The binder covers a largely helical surface on the C-terminal domain of the Escherichia coli flagellar motor switch protein FliG, where acidic side chains lie among hydrophobic, polar and basic ones.

Target sequence: MILDQMRERDEEVLGQIQDEMYDFFILSRQNEEVRRRLLDEVPMEDWAVALKGTEALLRRSIYAVMPKRQAQQLEAITARLGPVPVSRIEQIRREIMGIARELEEAGEIQLQLFAERTAE

Starting nanobody: ELQLVESGGGLVQAGGSLTVSCAASGRTRRIGYMAWSRQAPGKERELVAGISYRGNTDYADTVKGRFTISRDNAKNTLYLQMNSLKPEDTAMYYCAATWSLLPSGSSDLDYWGQGTQVTVSG

Modelled complex:
Amino acid sequence: MILDQMRERDEEVLGQIQDEMYDFFILSRQNEEVRRRLLDEVPMEDWAVALKGTEALLRRSIYAVMPKRQAQQLEAITARLGPVPVSRIEQIRREIMGIARELEEAGEIQLQLFAERTAE
Amino acid sequence: ELQLVESGGGLVQAGGSLTVSCAASGRTRRIGYMAWSRQAPGKERELVAGISYRGNTDYADTVKGRFTISRDNAKNTLYLQMNSLKPEDTAMYYCAATWSLLPSGSSDLDYWGQGTQVTVSG
Repeated sequence: MILDQMRERDEEVLGQIQDEMYDFFILSRQNEEVRRRLLDEVPMEDWAVALKGTEALLRRSIYAVMPKRQAQQLEAITARLGPVPVSRIEQIRREIMGIARELEEAGEIQLQLFAERTAE
Repeated sequence: ELQLVESGGGLVQAGGSLTVSCAASGRTRRIGYMAWSRQAPGKERELVAGISYRGNTDYADTVKGRFTISRDNAKNTLYLQMNSLKPEDTAMYYCAATWSLLPSGSSDLDYWGQGTQVTVSG
């Protein structure tokens, strides 16, 4: 049965779907209030690690909601940050997105998970 | 200032079980990582278990399969369930925490409690 096969893989597939839906890079799609709120929840040192190797669009979207003093602090931390294992970067990104999911479940933010489809 | 207060320590027979708890208060932001460390008389402090905000756990090899760390983020409370206790587990158990999501080691844990004594008699 197709439904039984889907249930047999339920935990594996559900986890993969949730990881893809709450991917760190969706932060570039979030409005200013959501991005600002997440910045307040997580120390700058963790942001410095999470943003290593990110595309310019995402990095700019995070910087865009910072006061100049915070942006200078983040740049200073980033400049002192040596090489970081990719696995650690990915773990910190997942921790940040876990916080985002918690805030959404609490009704404190609304995440835009998918690009909106528009009728042409 | 983050304050950590452990409780639940005591005397337990070898093979028995015990849960220790740690209440965190005074936070001004999300507590990123929490951990249990222990120190037996005449020994160095060793990290026993740690847990990230998302719930990812790490354990020392000496306690894997016997100890379970967990946290309640709504209450800012950390737990350590200790099963199949051995006399070698006798130690002062310390709660530790930091704002960082994934510290590199015990030196990155900024806040420490006063400890709760666990004594396992044979």

Numbering runs sequentially along each chain, not by an antibody scheme, and every swap is in the binder. All structures and effects on binding described here come from computation rather than experiment.

Problem: The binder's R29, in CDR1, hydrogen-bonds to the backbone of target D40 and rests against P43. Its Y53, in CDR2, contacts target E95 and I99 and hydrogen-bonds to E102. What do R29L and Y53F do together?

Solution: Predicted affinity is about the same, so the start remains the running best. L29 has no steady partner, while F53 loses the E102 hydrogen bond but lies against target G98, I99 and E102. The lost bonds may contribute little here.

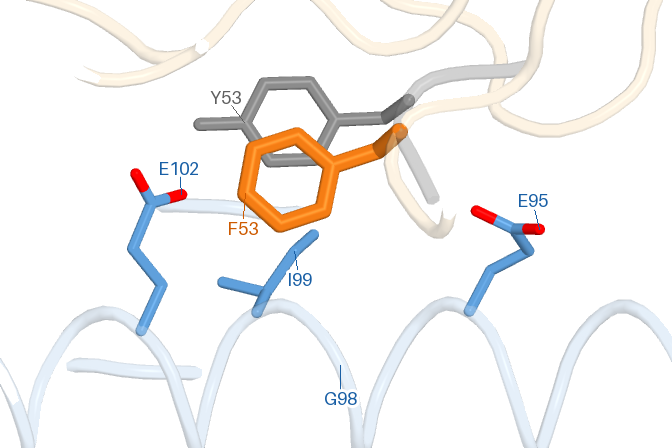
Y53F is shown with target E95, G98, I99 and E102, with the old side chain gray, the new one orange and target residues blue. Throughout, dashed lines are the polar contacts of just the one model drawn; the text goes by what most predictions agree on, which may be fewer bonds.

Problem: W99, in the binder's CDR3, only grazes target P43 and D46. How does W99F fare?

Solution: The mutant is a better predicted binder and becomes the running best. F99 grazes the same pair, and binder R29 loses its hydrogen bond, so the contacts do not explain the gain.

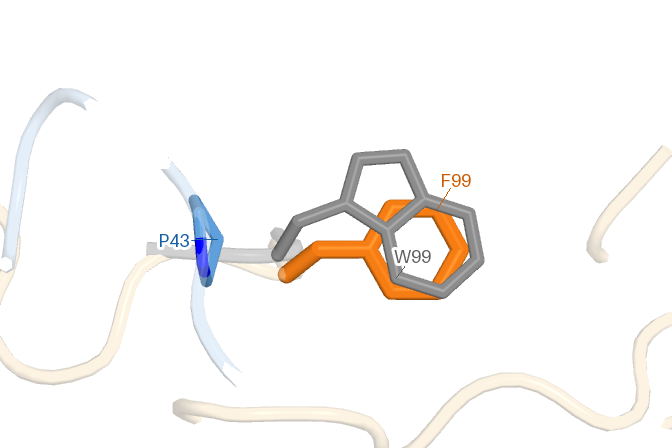
W99F is shown beside target P43.

Problem: Binder R29 now only brushes target D40 through P43. What does R29L do alone?

Solution: Predicted affinity is lower, and R29 stays. L29 skims only target D40, the binder shifts, and its Y53 loses a backbone hydrogen bond to target E95. Arginine may help position this design, though the earlier double mutant suggests that its value depends on context.

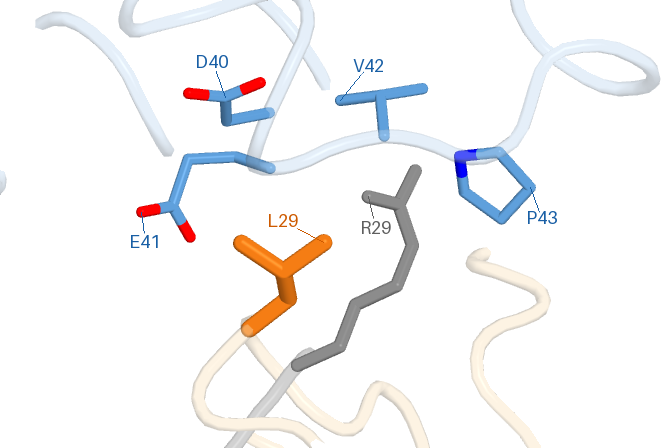
R29L is shown with target D40, E41, V42 and P43.

Problem: S52, in CDR2, hydrogen-bonds to target E95, while S100, in CDR3, scarcely reaches target P43 and D46. What follows from S52T with S100R?

Solution: The pair is expected to enhance affinity, and both swaps carry forward. T52 keeps the hydrogen bond and adds packing against E95. R100 lies along target E45 and forms a salt bridge with D46, although it approaches the target's positive R88. The charge pairing plausibly helps, but this mutant cannot separate the two swaps.

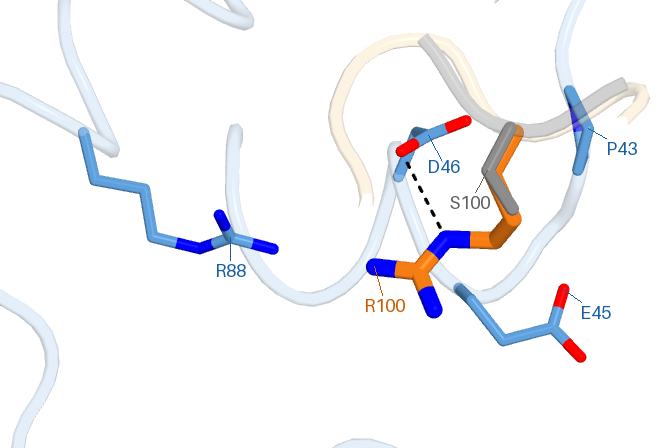
S100R is shown with target P43, E45, D46 and R88.

Problem: Binder F99 makes only glancing contact with target P43 and D46. What happens with F99R?

Solution: Predicted affinity is higher, and R99 joins the running best. It hydrogen-bonds to the backbone of target E41 and rests on P43, while binder R29 gains a salt bridge to target D40. A long hydrogen-bond donor probably suits this spot because it can reach a backbone oxygen.

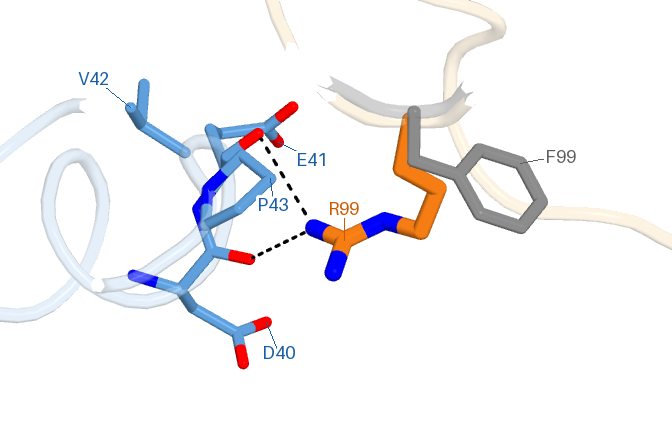
F99R is shown with target D40, E41, V42 and P43.

Problem: R54, in CDR2, lies against target R94, E95 and G98, with a backbone hydrogen bond to E95 and its charge near that of R94. How does R54F compare?

Solution: Predicted affinity is essentially unchanged, and R54 stays. F54 contacts target E95, G98 and I99. Relief from charge repulsion may offset the lost hydrogen bond.

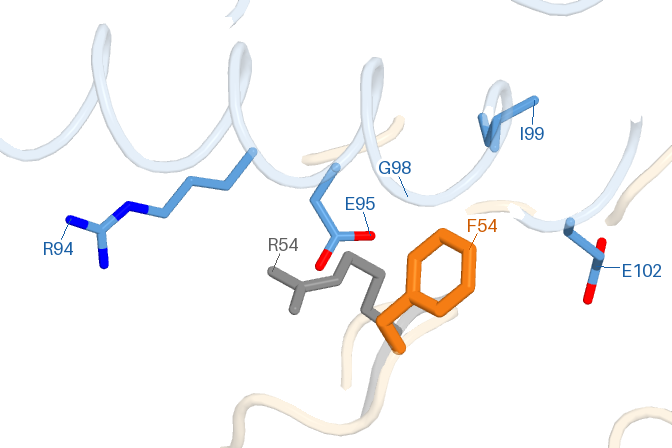
R54F is shown with target R94, E95, G98, I99 and E102.

Problem: N56, in CDR2, hydrogen-bonds to target E95. Binder R100 lies across target P43 and E45 and pairs with D46. What do N56S and R100Q do together?

Solution: The mutant is a far poorer predicted binder and is set aside. It cannot be placed reliably on the target, so its contacts are unknown. Shortening one side chain and neutralizing the other could each weaken a link to an acidic residue.

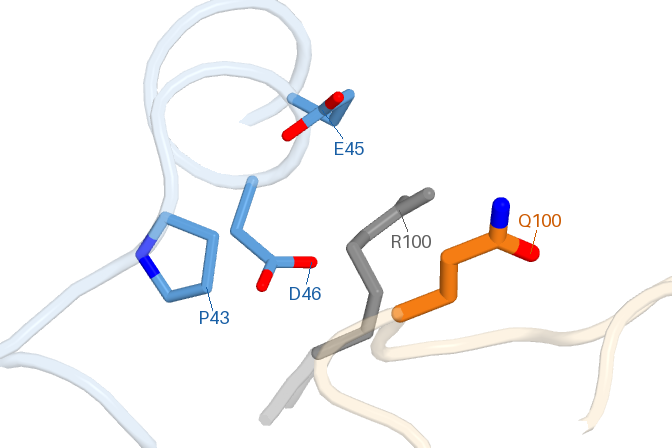
R100Q is overlaid on the running best's pose, with target P43, E45 and D46.

Problem: R30, in CDR1, forms salt bridges with target E41 and E102 and touches I99. Binder R99 engages the target's E41 backbone and P43. What comes of R30H with R99Y?

Solution: The pair is expected to reduce affinity greatly, and neither swap is kept. H30 hydrogen-bonds to target E41 but makes neither salt bridge, and Y99 merely brushes target P43 and D46. Losses at either position could be responsible.

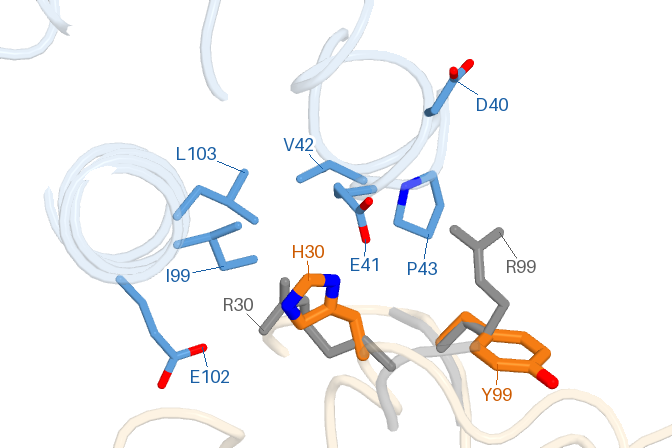
R30H and R99Y are shown with target D40 through P43, I99, E102 and L103.

Problem: L102, in CDR3, nestles against target R88, Q91 and I92. What does L102I change?

Solution: Predicted affinity holds about level, and L102 is retained. Isoleucine meets the same three residues, suggesting that either branching pattern fits at this size.

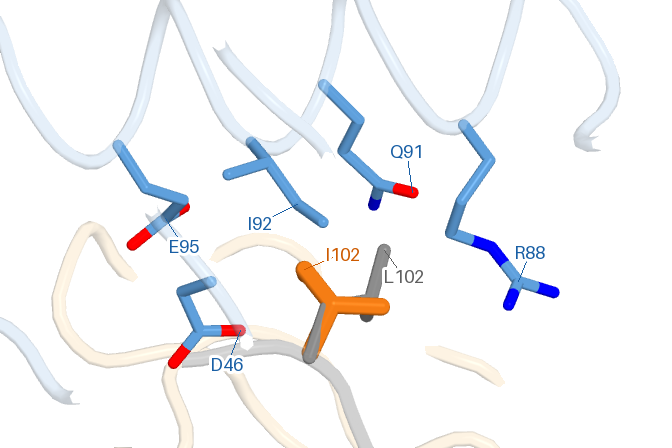
L102I is shown with target D46, R88, Q91, I92 and E95.

Problem: S104, in CDR3, hardly reaches target R88. How does S104Y fare?

Solution: The mutant is a comparable predicted binder, so the running best stands. Y104 leans on R88 and hydrogen-bonds to it. These added contacts bring no evident gain, perhaps because they replace favorable interactions with water.

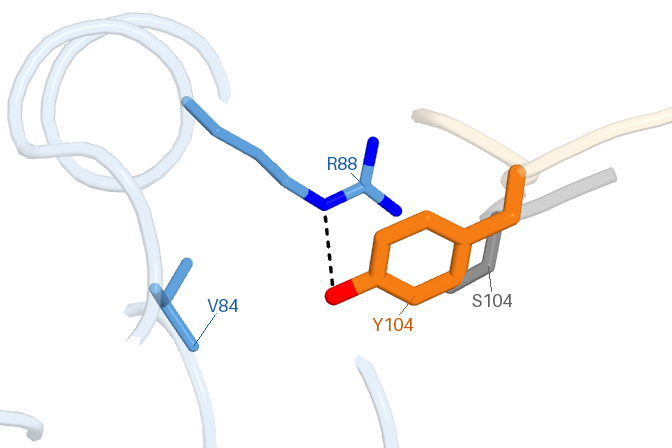
S104Y is shown with target V84 and R88.

Problem: Binder R30 bridges the charges of target E41 and E102 while resting on I99. What is the effect of R30S?

Solution: The swap is expected to reduce affinity and is dropped. S30 hydrogen-bonds to target E41 but reaches neither E102 nor I99. Arginine's length and charge probably let it join the two acidic patches.

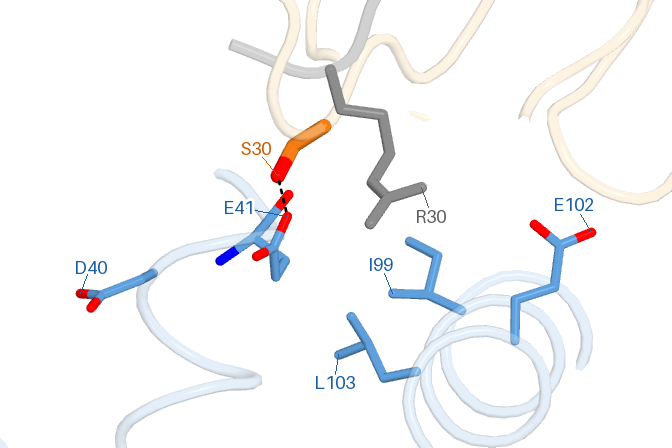
R30S is shown with target D40, E41, I99, E102 and L103.

Problem: Binder R99 hydrogen-bonds to the backbone of target E41 and lies on P43. What does R99L do?

Solution: Predicted affinity is lower, so R99 remains. L99 only skims target P43, the binder moves, and its R29 loses the salt bridge to target D40. A leucine side chain cannot hydrogen-bond, which likely leaves the loop less well anchored.

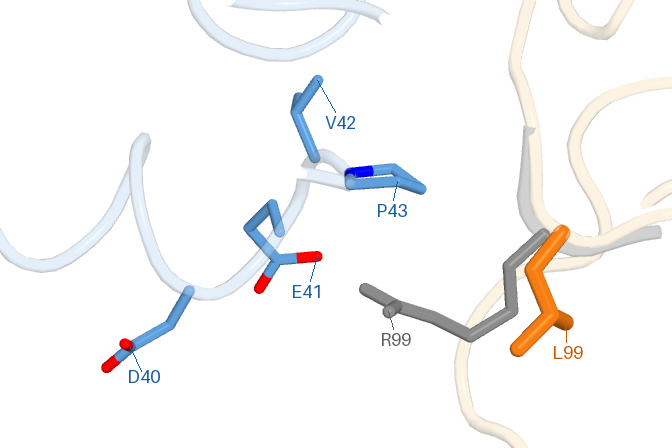
R99L is shown with target D40, E41, V42 and P43.

Problem: L101, in CDR3, sits among target V42, D46, E95, I96 and I99, with a backbone hydrogen bond to D46. Binder L102 meets target R88, Q91 and I92. What follows from L101F with L102W?

Solution: Predicted affinity is much lower, and both leucines stay. The rings keep most contacts, and W102 adds a backbone hydrogen bond to target D46. However, F101 misses target I96, and binder R100 loses its salt bridge. Extra bulk at one or both positions may keep CDR3 from seating well.

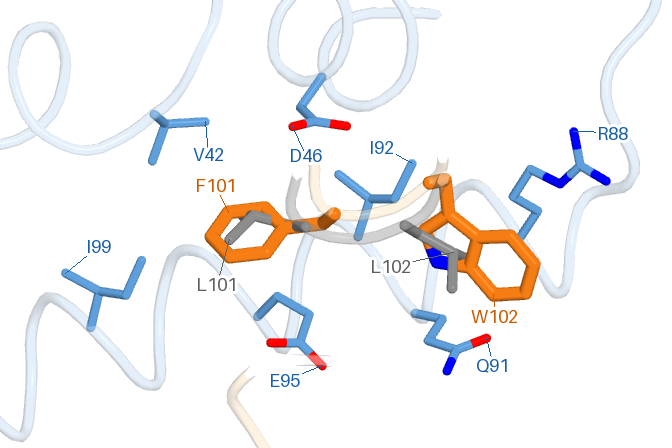
L101F and L102W are shown with target V42, D46, R88, Q91, I92, E95 and I99.

Problem: Binder R100 stretches over target P43 and E45 and forms a salt bridge with D46. How does R100I compare?

Solution: It is a far poorer predicted binder and is not kept. No dependable bound arrangement emerges. A branched, nonpolar side chain probably fits badly beside two target carboxylates, whose charge it cannot balance.

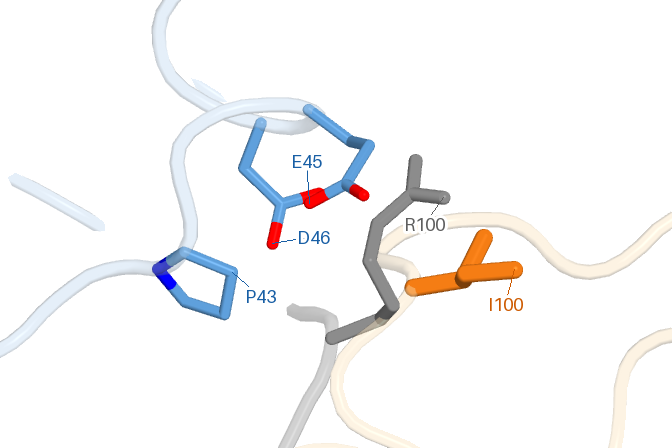
R100I is overlaid on the running best's pose, with target P43, E45 and D46.

Problem: Given those same contacts between binder R100 and target P43, E45 and D46, what does R100K do?

Solution: This swap is expected to reduce affinity, and R100 stays. K100 touches target E45 but makes no salt bridge with D46. Positive charge alone seems insufficient, and arginine's longer reach and broad hydrogen-bonding tip may be what secure the pairing.

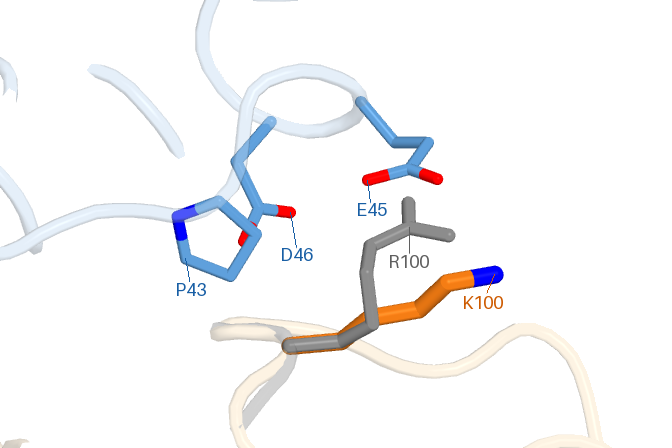
R100K is shown with target P43, E45 and D46.

Problem: Binder L101 contacts the target's nonpolar V42, I96 and I99 as well as its acidic D46 and E95. What happens with L101N?

Solution: Predicted affinity is far lower, and L101 is retained. The mutant's position on the target is too uncertain to assign contacts. Asparagine is close to leucine in size, so the likely cost is placing a polar amide against hydrophobic side chains.

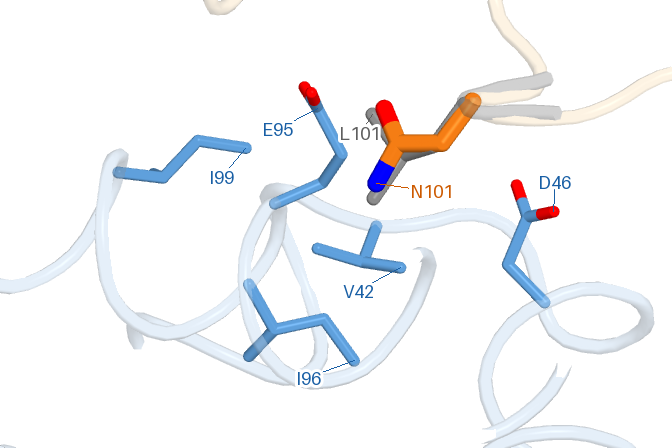
L101N is overlaid on the running best's pose, with target V42, D46, E95, I96 and I99.

Problem: Binder T52 touches and hydrogen-bonds to target E95, and binder L102 rests against target R88, Q91 and I92. What do T52I and L102N do together?

Solution: The mutant is a much poorer predicted binder, and neither swap carries forward. I52 still touches E95 but loses the hydrogen bond. N102 keeps contact with R88 and I92 and hydrogen-bonds to Q91. The missing bond to E95, reduced hydrophobic burial or both may account for the drop.

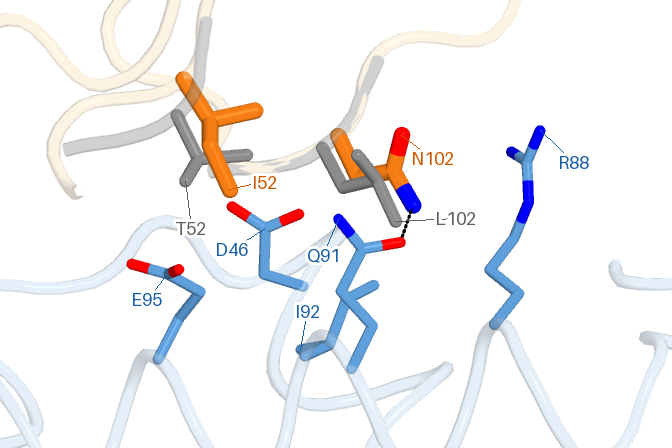
T52I and L102N are shown with target D46, R88, Q91, I92 and E95.

The best design overall differs from the start by S52T, W99R and S100R, and it is a far better predicted binder, with a confidently modelled interface.

Final sequence: ELQLVESGGGLVQAGGSLTVSCAASGRTRRIGYMAWSRQAPGKERELVAGITYRGNTDYADTVKGRFTISRDNAKNTLYLQMNSLKPEDTAMYYCAATRRLLPSGSSDLDYWGQGTQVTVSG

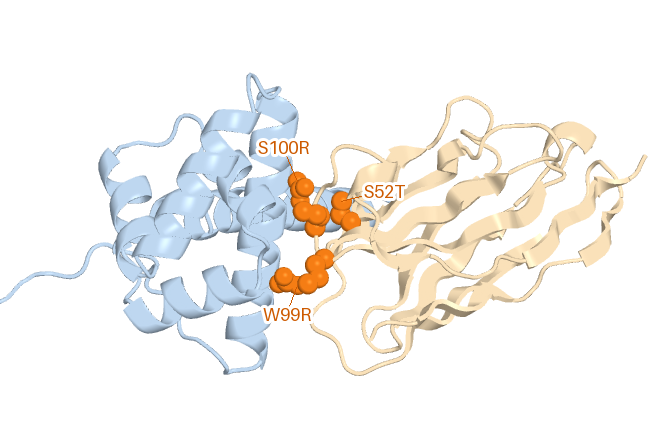
The whole final complex is shown with the target pale blue, the binder pale orange and the side chains that differ from the start as orange spheres.

Against this target, the predictions favor arginines reaching acidic residues around a compact hydrophobic contact. Binder R30 spans target E41 and E102, binder R99 holds the target's E41 backbone, and binder R100 pairs with target D46. Binder R29 appears to give support at target D40. Leucine is favored at binder position 101, against target V42, I96 and I99, and either leucine or isoleucine at 102, against target I92. Binder T52 and N56 supply hydrogen bonds to target E95, though neither position is tested alone.

Binder positions 54 and 104 accept the aromatic swaps tried without a predicted gain. The predictions argue against replacing the interface arginines at 30, 99 and 100, even with lysine at 100, against a polar side chain at 101, and against enlarging both CDR3 leucines to aromatics together.